Tuning an antibody against an acyl carrier protein

The surface this antibody covers is part helix and part loop, with charged and polar side chains set among a few hydrophobic ones. It belongs to an acyl carrier protein from Actinomycetes, and the binder is an Fv, a pair of heavy-chain and light-chain variable domains.

Target: MLIDSSTVEPLVRAAIGNAMRISLQDWPADRPLEEVPDGIFDSLVRLDAVARLEQKLGAGSLDLEKGAGRLGSIASITDWIVSELGARA

Starting design: VH: QVQLVQSGAEVKKPGASVKLSCKASGYTSDVLRMNWVRQAPGQGLEWIGRIDLSDDFTSYAQKFQGRATLTADESTSTAYMELSSLRSEDTAVYFCAREEYWTPDDPKNYWGQGTLVTVSS VL: DIQMTQSPSSLSASVGDRVTITCRASQSVRNYLNWYQQKPGKAPKLLIYAASTLYSGVPSRFSGSGSGTDFTLTISSLQPEDFATYYCQQDFLTPYTFGQGTKVEIK

In silico complex, binder last:
């Protein structure tokens, strides 16, 4: 699997939607996830989403502390994941 | 209406494997979670694991880790459960069940009809 | 893992009785607590989700209460069709877990 934003963003979108138990199919990638109506985007949801991405991407433990402050949108999480996996090259 | 249709009954010998299917129809959401639950004769409900169809994320009860494998085919909306190294204690009815959504627009809970797996020598 | 302990394991009651079943979690599950009814040879049916929300089509004699670790299912006036086994289940954290069940029998 190629690791770039176009490949990773759909995976991030699915992981967050599954963790939040709500569809994010139409949610803008740069819009804050805290704004999702009737959704909860908290630390447990973030941990769940990261665990899903680790399993899907075959990655070892992704460091949530390195992502601190960057886990607010689909786009920022995508950029963080792409950066983390590129740094492991 | 959302329906879950499970594959037919199985009879197996100890040491064999079984692969069960659960086909969902009527799903319209990209957030689909399929749970597998079993019930031995005269016993309570026991959760085996869950697979999320859109990202294939899996979680298992510790007792089934390494023996159960959950997979899915998103294109056919079908989830599968394979259980290896069968023993007589695995004799049970196996259910698939949709995990409940919290949004008001989604169906809350559907269970398949159950598949009896009998393991006997 | 979060253990779910139901009480009692079984009870006998008459039509019209008020029935109370309790469920205790080994750690907080917030309101992620479901109640199921199961009759022999059938799949379980959802009664209550999110601790206290009545599922669509379920009679109003069923109610759920509690949060955190202590939960109660109440049947205000038992009907003949309510003789079944009842399970609580947490869906807060995987592995999801069920209580051991409470069999409600006619007296």
């Amino acid at each position: 699997m190629l690791i770039d934003s176009s490949t990773v963003e759909p995976l991030v979108r699915a992981a967050i939607g599954n963790a939040m138990r709500i569809s994010l199919q139409d949610w803008p990638a740069d819009r804050p996830l805290e704004e999702v109506p009737d959704g909860i985007f908290d630390s447990l949801v973030r941990l769940d989403a990261v665990a899903r991405l680790e399993q899907k991407l075959g990655a070892g433990s992704l460091d949530l502390e390195k992502g601190a402050g960057r886990l607010g949108s689909i786009a920022s999480i995508t950029d963080w994941i792409v950066s983390e996996l590129g740094a492991r090259a | 209406q959302v329906q879950l249709v499970q594959s037919g009954a199985e009879v197996k010998k100890p040491g064999a494997s079984v692969k069960l299917s659960c086909k969902a129809s009527g799903y319209t959401s990209d957030v689909l979670r399929m749970n597998w639950v079993r019930q031995a004769p005269g016993q309570g409900l026991e959760w085996i694991g869950r697979i999320d169809l859109s990202d294939d994320f899996t979680s298992y009860a510790q007792k089934f880790q390494g023996r159960a494998t959950l997979t899915a085919d998103e294109s056919t909306s079908t989830a599968y459960m394979e259980l290896s190294s069968l023993r007589s204690e695995d004799t049970a009815v196996y259910f698939c069940a949709r995990e409940e959504y919290w949004t008001p627009d989604d169906p809350k809970n559907y269970w398949g009809q159950g598949t009896l797996v009998t393991v006997s020598s | 893992d979060i253990q779910m302990t139901q009480s009692p394991s079984s009870l006998s009651a008459s039509v019209g009785d008020r029935v109370t079943i309790t469920c205790r979690a080994s750690q907080s599950v917030r309101n992620y607590l479901n109640w199921y009814q199961q009759k022999p040879g059938k799949a379980p049916k959802l009664l209550i989700y999110a601790a206290s929300t009545l599922y669509s089509g379920v009679p109003s004699r069923f109610s759920g209460s509690g949060s955190g670790t202590d939960f109660t299912l109440t049947i205000s006036s038992l009907q003949p069709e309510d003789f079944a086994t009842y399970y609580c289940q947490q869906d807060f954290l995987t592995p999801y877990t069920f209580g051991q069940g409470t069999k409600v029998e006619i007296k």

Every structure here, and every gain, loss or tie, is a computational estimate rather than a measurement. Residues are numbered sequentially along each chain. Each candidate is built on, and compared with, the best design so far, called the working design.

Problem: Light-chain Asp91 makes a backbone hydrogen bond to target Arg21. Does predicted binding survive D91K intact?

Solution: No, it weakens. No reliable pose emerges, but lysine plausibly repels the positively charged arginine.

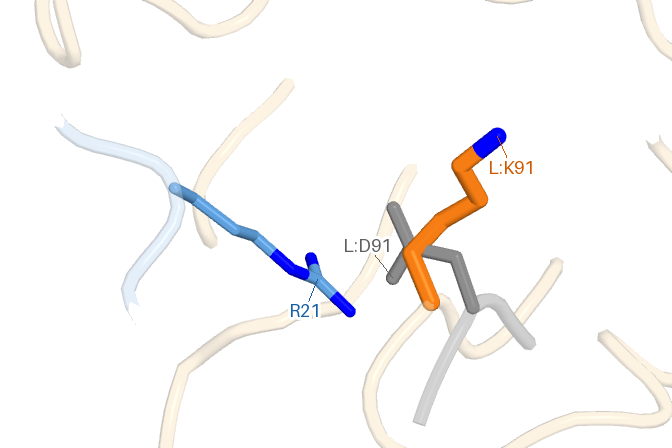
Light-chain D91K near target Arg21, with the old side chain gray, the new one orange and the target blue. In every panel, a dashed line is a polar contact in that particular model; the text counts only contacts that most of the models share.

Problem: Heavy-chain Arg33 hydrogen-bonds to the backbone of target Asn18 and rests against Arg21, while heavy-chain Glu100 has no steady contact. Does R33L+E100D strengthen, weaken or preserve binding?

Solution: Weakens, by this estimate. The pose is uncertain. Leucine cannot make that side-chain hydrogen bond, though either mutation could be responsible.

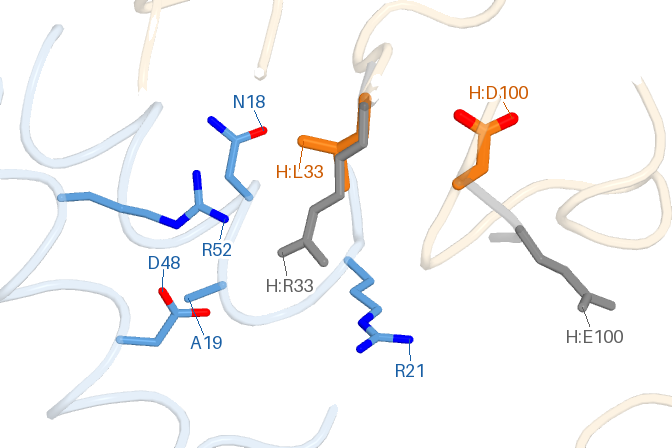
Heavy-chain R33L+E100D, laid onto the earlier pose, near target Asn18, Arg21 and Arg52.

Problem: Light-chain Phe92 lies against target Leu44. Should we expect F92V to improve the binder?

Solution: No, expect no meaningful change. Valine only grazes target Arg21, suggesting that the ring's hydrophobic contact is dispensable. Phenylalanine stays.

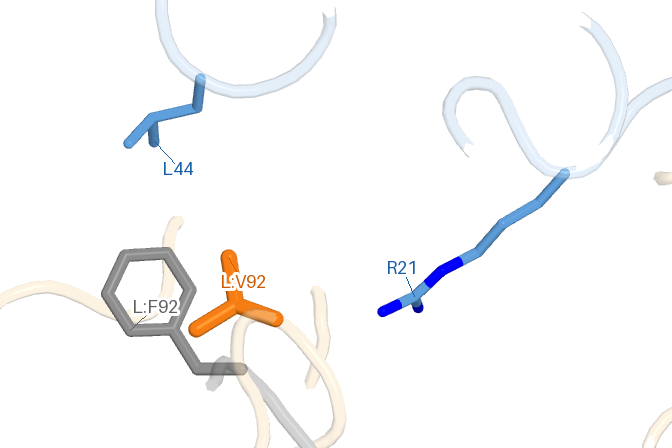
Light-chain F92V with target Arg21 and Leu44.

Problem: Heavy-chain Asp52 forms a salt bridge with target Arg52. Is predicted binding worse or better with D52Y?

Solution: Worse. The complex cannot be placed confidently, but a bulky, neutral tyrosine would forfeit the charge pairing.

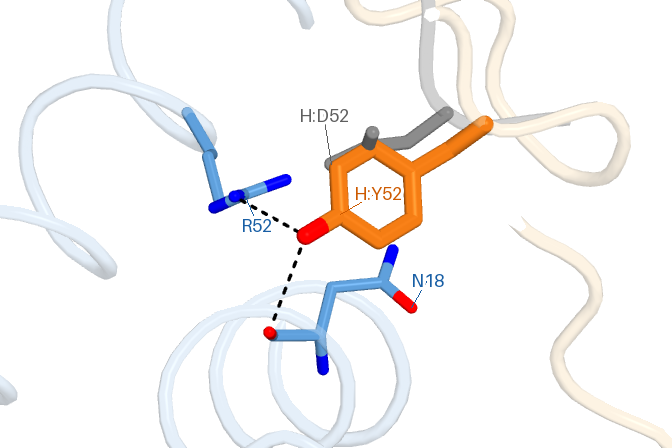
Heavy-chain D52Y with target Asn18 and Arg52.

Problem: Heavy-chain Ser54 hydrogen-bonds to target Asn18, and heavy-chain Thr103 brushes target Arg21 and Ile22. Does predicted binding survive S54D+T103L?

Solution: Yes, roughly intact. With no dependable pose, contacts cannot explain why. Neither mutation is kept.

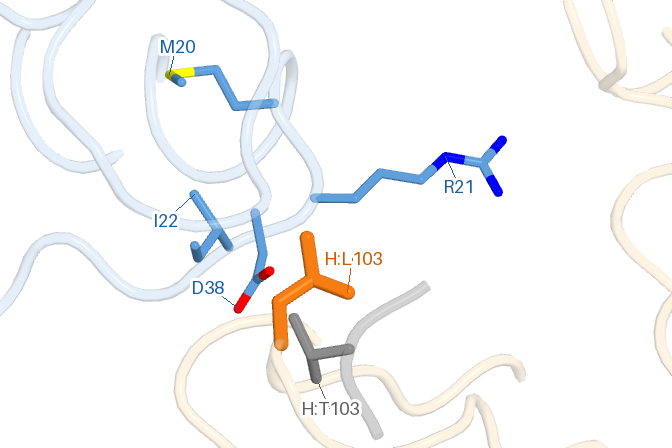
Heavy-chain T103L near target Arg21, Ile22 and Asp38.

Problem: Heavy-chain Asp30 hydrogen-bonds to target Ser23. What is the best estimate for binding with D30L?

Solution: About preserved, by this estimate, though the pose is unresolved. Leucine's side chain cannot hydrogen-bond, so this bond may matter little. Aspartate stays.

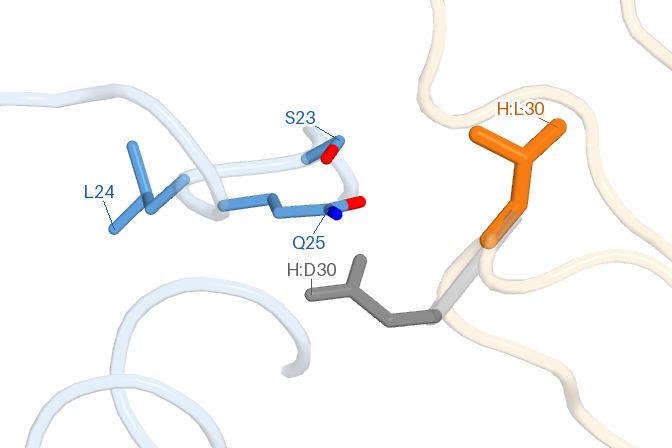
Heavy-chain D30L with target Ser23, Leu24 and Gln25.

Problem: Heavy-chain Ser29 skims target Ser23, and light-chain Phe92 meets target Leu44. Should we expect improvement from S29L+F92R?

Solution: No, expect a decline. The geometry is uncertain. Extra positive charge near target Arg21 may hurt, but the two effects cannot be separated.

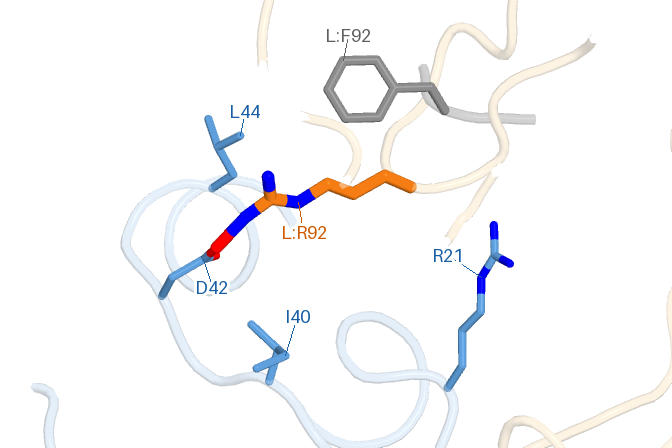
Light-chain F92R near target Arg21, Asp42 and Leu44.

Problem: Heavy-chain Trp102, in the third binding loop (CDR-H3), leans on target Arg21. Is predicted binding worse or better with W102Y?

Solution: Far better, and this becomes the working design. Tyrosine settles against target Ser23, their backbones sharing a hydrogen bond. Heavy-chain Asp30 gains a hydrogen bond to target Gln25, and heavy-chain Pro104 reaches target Asp38. The smaller ring may let the loop seat more closely.

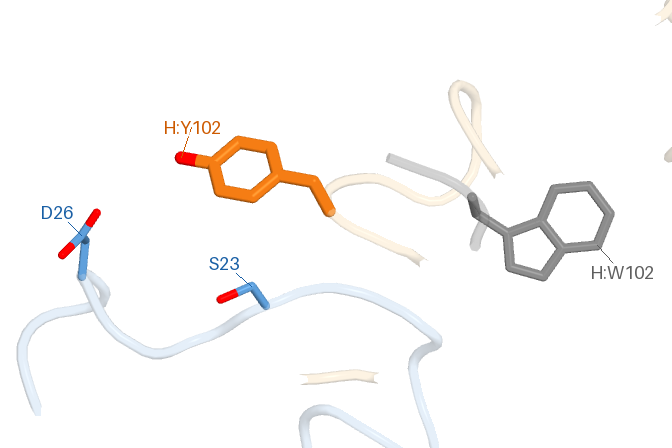
Heavy-chain W102Y near target Ser23 and Asp26, with the old binder laid onto the new pose.

Problem: Heavy-chain Arg50 sits close to a like charge, target Arg52. Does predicted binding survive R50K intact?

Solution: No, it weakens. Lysine leaves the like charges together, and the pose shifts. Heavy-chain Tyr102 picks up target Ile22, but heavy-chain Asp30 loses its bonds to target Ser23 and Gln25. Arginine's shape may help position the binder.

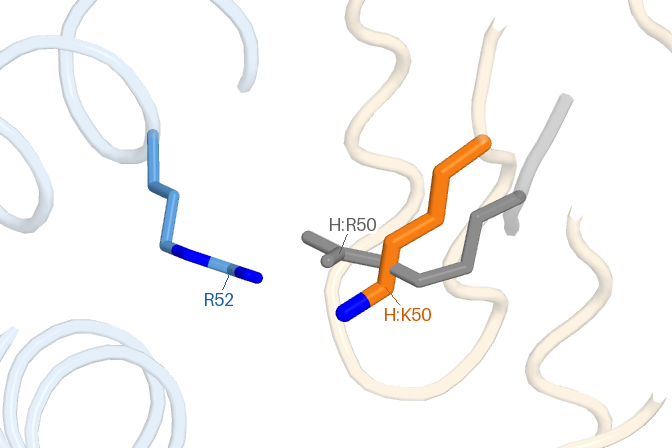
Heavy-chain R50K with target Arg52.

Problem: Light-chain Arg30 forms a salt bridge with target Asp42. Does R30A strengthen, weaken or preserve binding?

Solution: Weakens it greatly, by this estimate, leaving no trustworthy pose. Alanine lacks both charge and reach, so the bridge is probably an anchor.

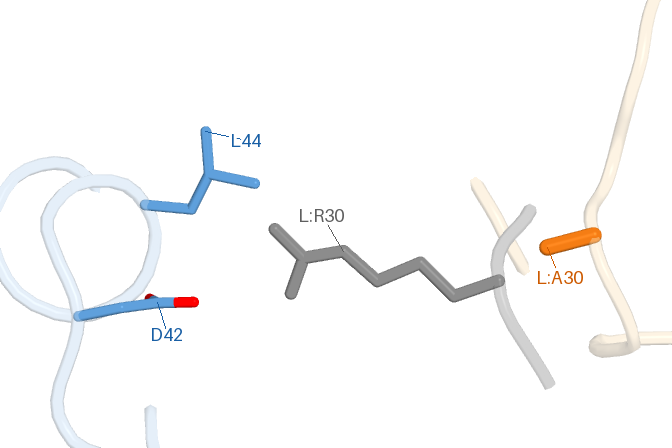
Light-chain R30A with target Asp42 and Leu44.

Problem: Light-chain Asp91 now holds target Arg21 through a salt bridge as well as its backbone. Should we expect D91G to help?

Solution: No, expect a decline. Glycine retains only the backbone bond. Together with the lysine result, this suggests that the negative charge matters.

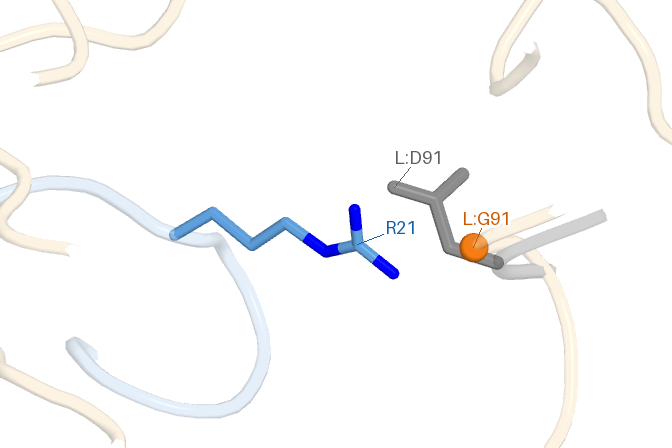
Light-chain D91G with target Arg21.

Problem: Heavy-chain Arg33 bonds to target Asn18 but lies near the target's positive Arg21 and Arg52. Is predicted binding worse or better with R33Y?

Solution: Far worse, with no settled pose. Removing the charge is apparently not enough, and the long, rigid tyrosine may fit poorly.

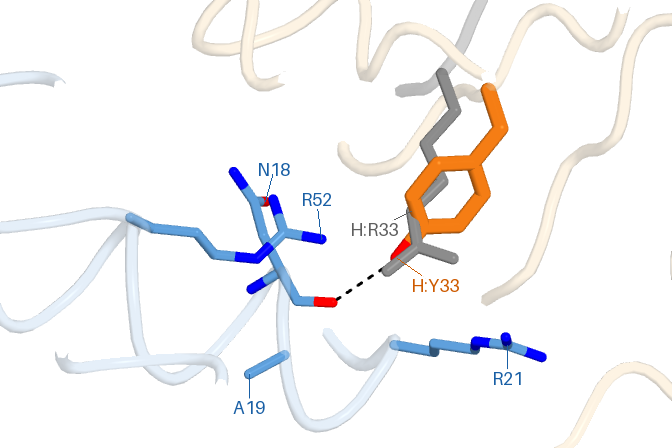
Heavy-chain R33Y near target Asn18, Arg21 and Arg52.

Problem: Heavy-chain Phe57 covers Ala51, Arg52 and Gln55 on a target helix. Does predicted binding survive F57W intact?

Solution: No, it weakens. Tryptophan covers the same residues, but hydrogen bonds from heavy-chain Thr58 to target Gln55 and heavy-chain Asp30 to target Gln25 disappear. The larger ring may nudge the partners out of alignment.

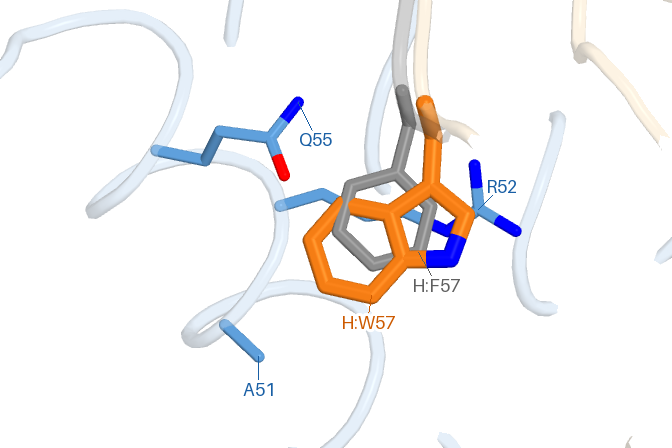
Heavy-chain F57W with target Ala51, Arg52 and Gln55.

Problem: Heavy-chain Arg33 still reaches the backbone of target Asn18, beside two target arginines. Does R33H strengthen, weaken or preserve binding?

Solution: Strengthens, by this estimate, and the working design adopts it. Histidine hydrogen-bonds to Asn18, and light-chain Tyr96 gains a bond to target Arg21, though heavy-chain Asp30 loses its bond to target Gln25. Compact, polar and mostly neutral, histidine probably eases repulsion while bonding where leucine cannot and tyrosine may not fit.

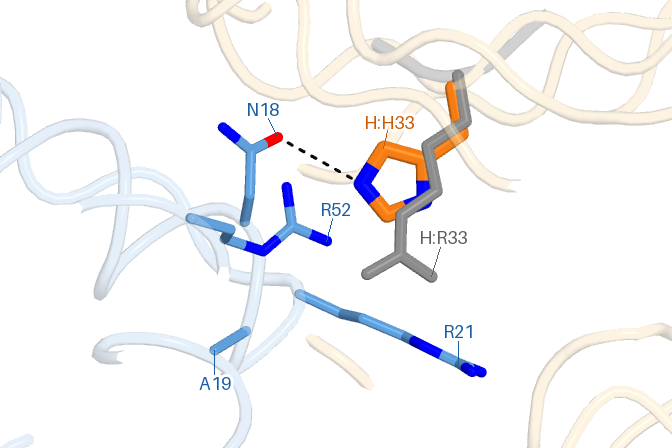
Heavy-chain R33H near target Asn18, Arg21 and Arg52.

Problem: Heavy-chain Asp55 hydrogen-bonds to target Asn18 and forms a salt bridge with target Arg52. Should we expect improvement from D55E?

Solution: No, expect a steep decline. No convincing pose is found. Since the charge is unchanged, the extra methylene probably spoils a precise fit to both partners.

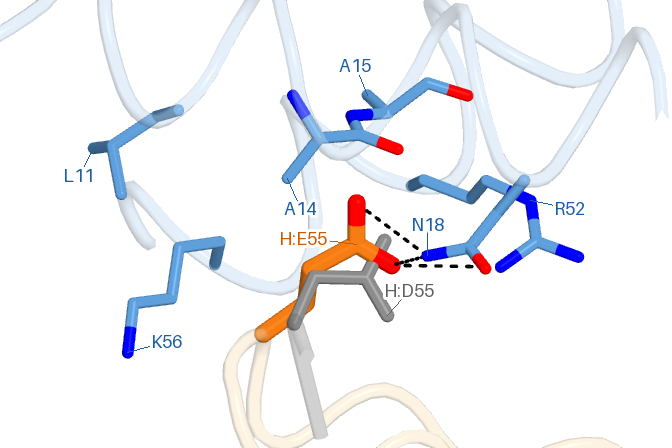
Heavy-chain D55E near target Asn18, Arg52 and Lys56.

Problem: Heavy-chain Pro104 touches target Ile22 and Asp38. Is predicted binding worse or better with P104T?

Solution: Better, so it is carried forward. Threonine makes no steady contact itself. However, heavy-chain Thr103 now bonds to the backbone of target Ser23, and heavy-chain Val31 and His33 rest against target Ser23 and Arg21, respectively. Heavy-chain Asp105 also no longer sits by the like-charged target Asp38. Removing proline's constraint may let the loop rearrange.

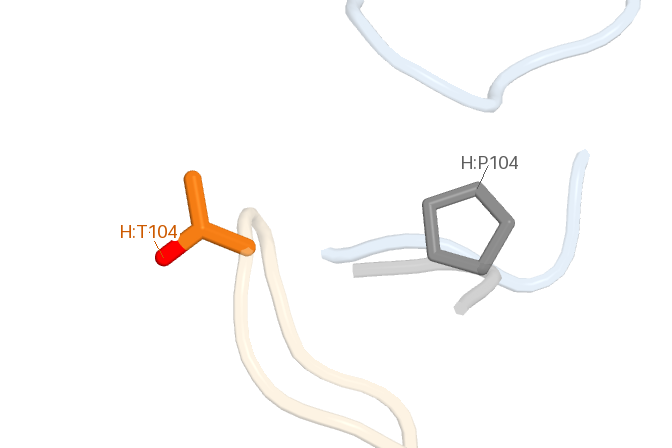
Heavy-chain P104T, with the old binder laid onto the new pose and no target residue close enough to draw.

Problem: Heavy-chain Phe57 contacts target Arg52 and Gln55, and heavy-chain Tyr101 lies against target Arg21. Does predicted binding survive F57I+Y101K intact?

Solution: No, it weakens sharply. Isoleucine keeps only Arg52, while lysine meets target Ile22 and pairs backbones with Ser23. Heavy-chain Thr103 gains contact with target Ile22 and Trp27, but heavy-chain His33, Tyr102 and Thr103 lose their hydrogen bonds to the target. Those losses may explain the drop, although neither mutation can be singled out.

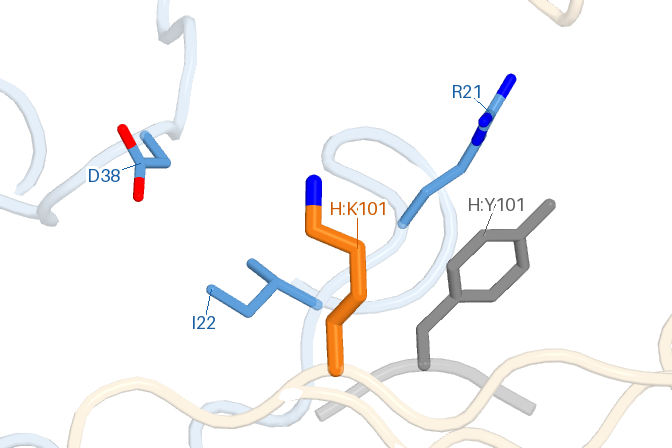
Heavy-chain Y101K with target Arg21, Ile22 and Asp38.

Problem: Heavy-chain Leu32 has no steady target contact, and heavy-chain Thr103 bonds to the backbone of target Ser23. Does L32I+T103S strengthen, weaken or preserve binding?

Solution: Strengthens, by this estimate, and both are kept. Isoleucine likewise makes no steady contact, and serine trades the hydrogen bond for packing against Ser23. These contacts do not explain the gain.

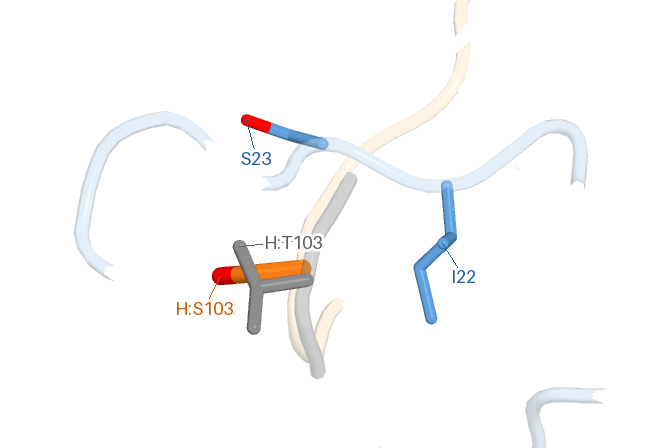
Heavy-chain T103S with target Ile22 and Ser23.

That candidate is the best overall. It carries heavy-chain L32I+R33H+W102Y+T103S+P104T, has a confidently modelled interface and is predicted to be far better than the start.

Final design: VH: QVQLVQSGAEVKKPGASVKLSCKASGYTSDVIHMNWVRQAPGQGLEWIGRIDLSDDFTSYAQKFQGRATLTADESTSTAYMELSSLRSEDTAVYFCAREEYYSTDDPKNYWGQGTLVTVSS VL: DIQMTQSPSSLSASVGDRVTITCRASQSVRNYLNWYQQKPGKAPKLLIYAASTLYSGVPSRFSGSGSGTDFTLTISSLQPEDFATYYCQQDFLTPYTFGQGTKVEIK

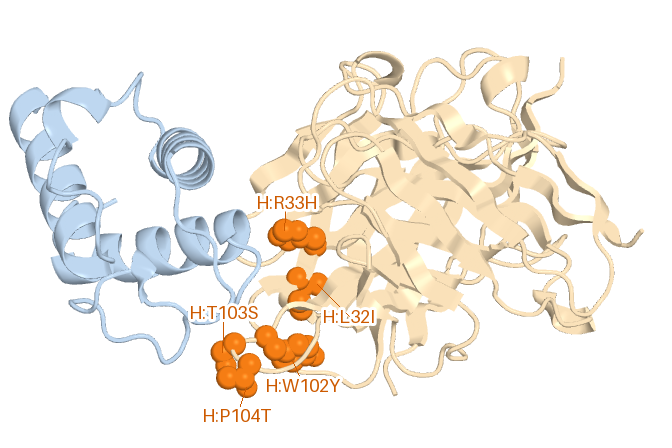
The final complex, with the target pale blue, the binder pale orange and the mutated side chains as orange spheres.

The predictions favor a binder that complements this target's charges: light-chain Asp91 for target Arg21, heavy-chain Asp52 and Asp55 for target Arg52, and light-chain Arg30 for target Asp42. On the heavy chain, they also favor a compact, polar His33 beside target Asn18, Phe57 against the helix, and a CDR-H3 with Tyr102 and Thr104 that engages target Ser23 through its backbone. Heavy-chain Asp30 and light-chain Phe92 each appear to tolerate an aliphatic replacement.

They argue against removing those charge pairs, putting tyrosine at heavy-chain position 33 or enlarging the ring at 57. Even charge-preserving swaps, heavy-chain R50K and D55E, are predicted to cost binding, so side-chain length and shape deserve as much care as charge.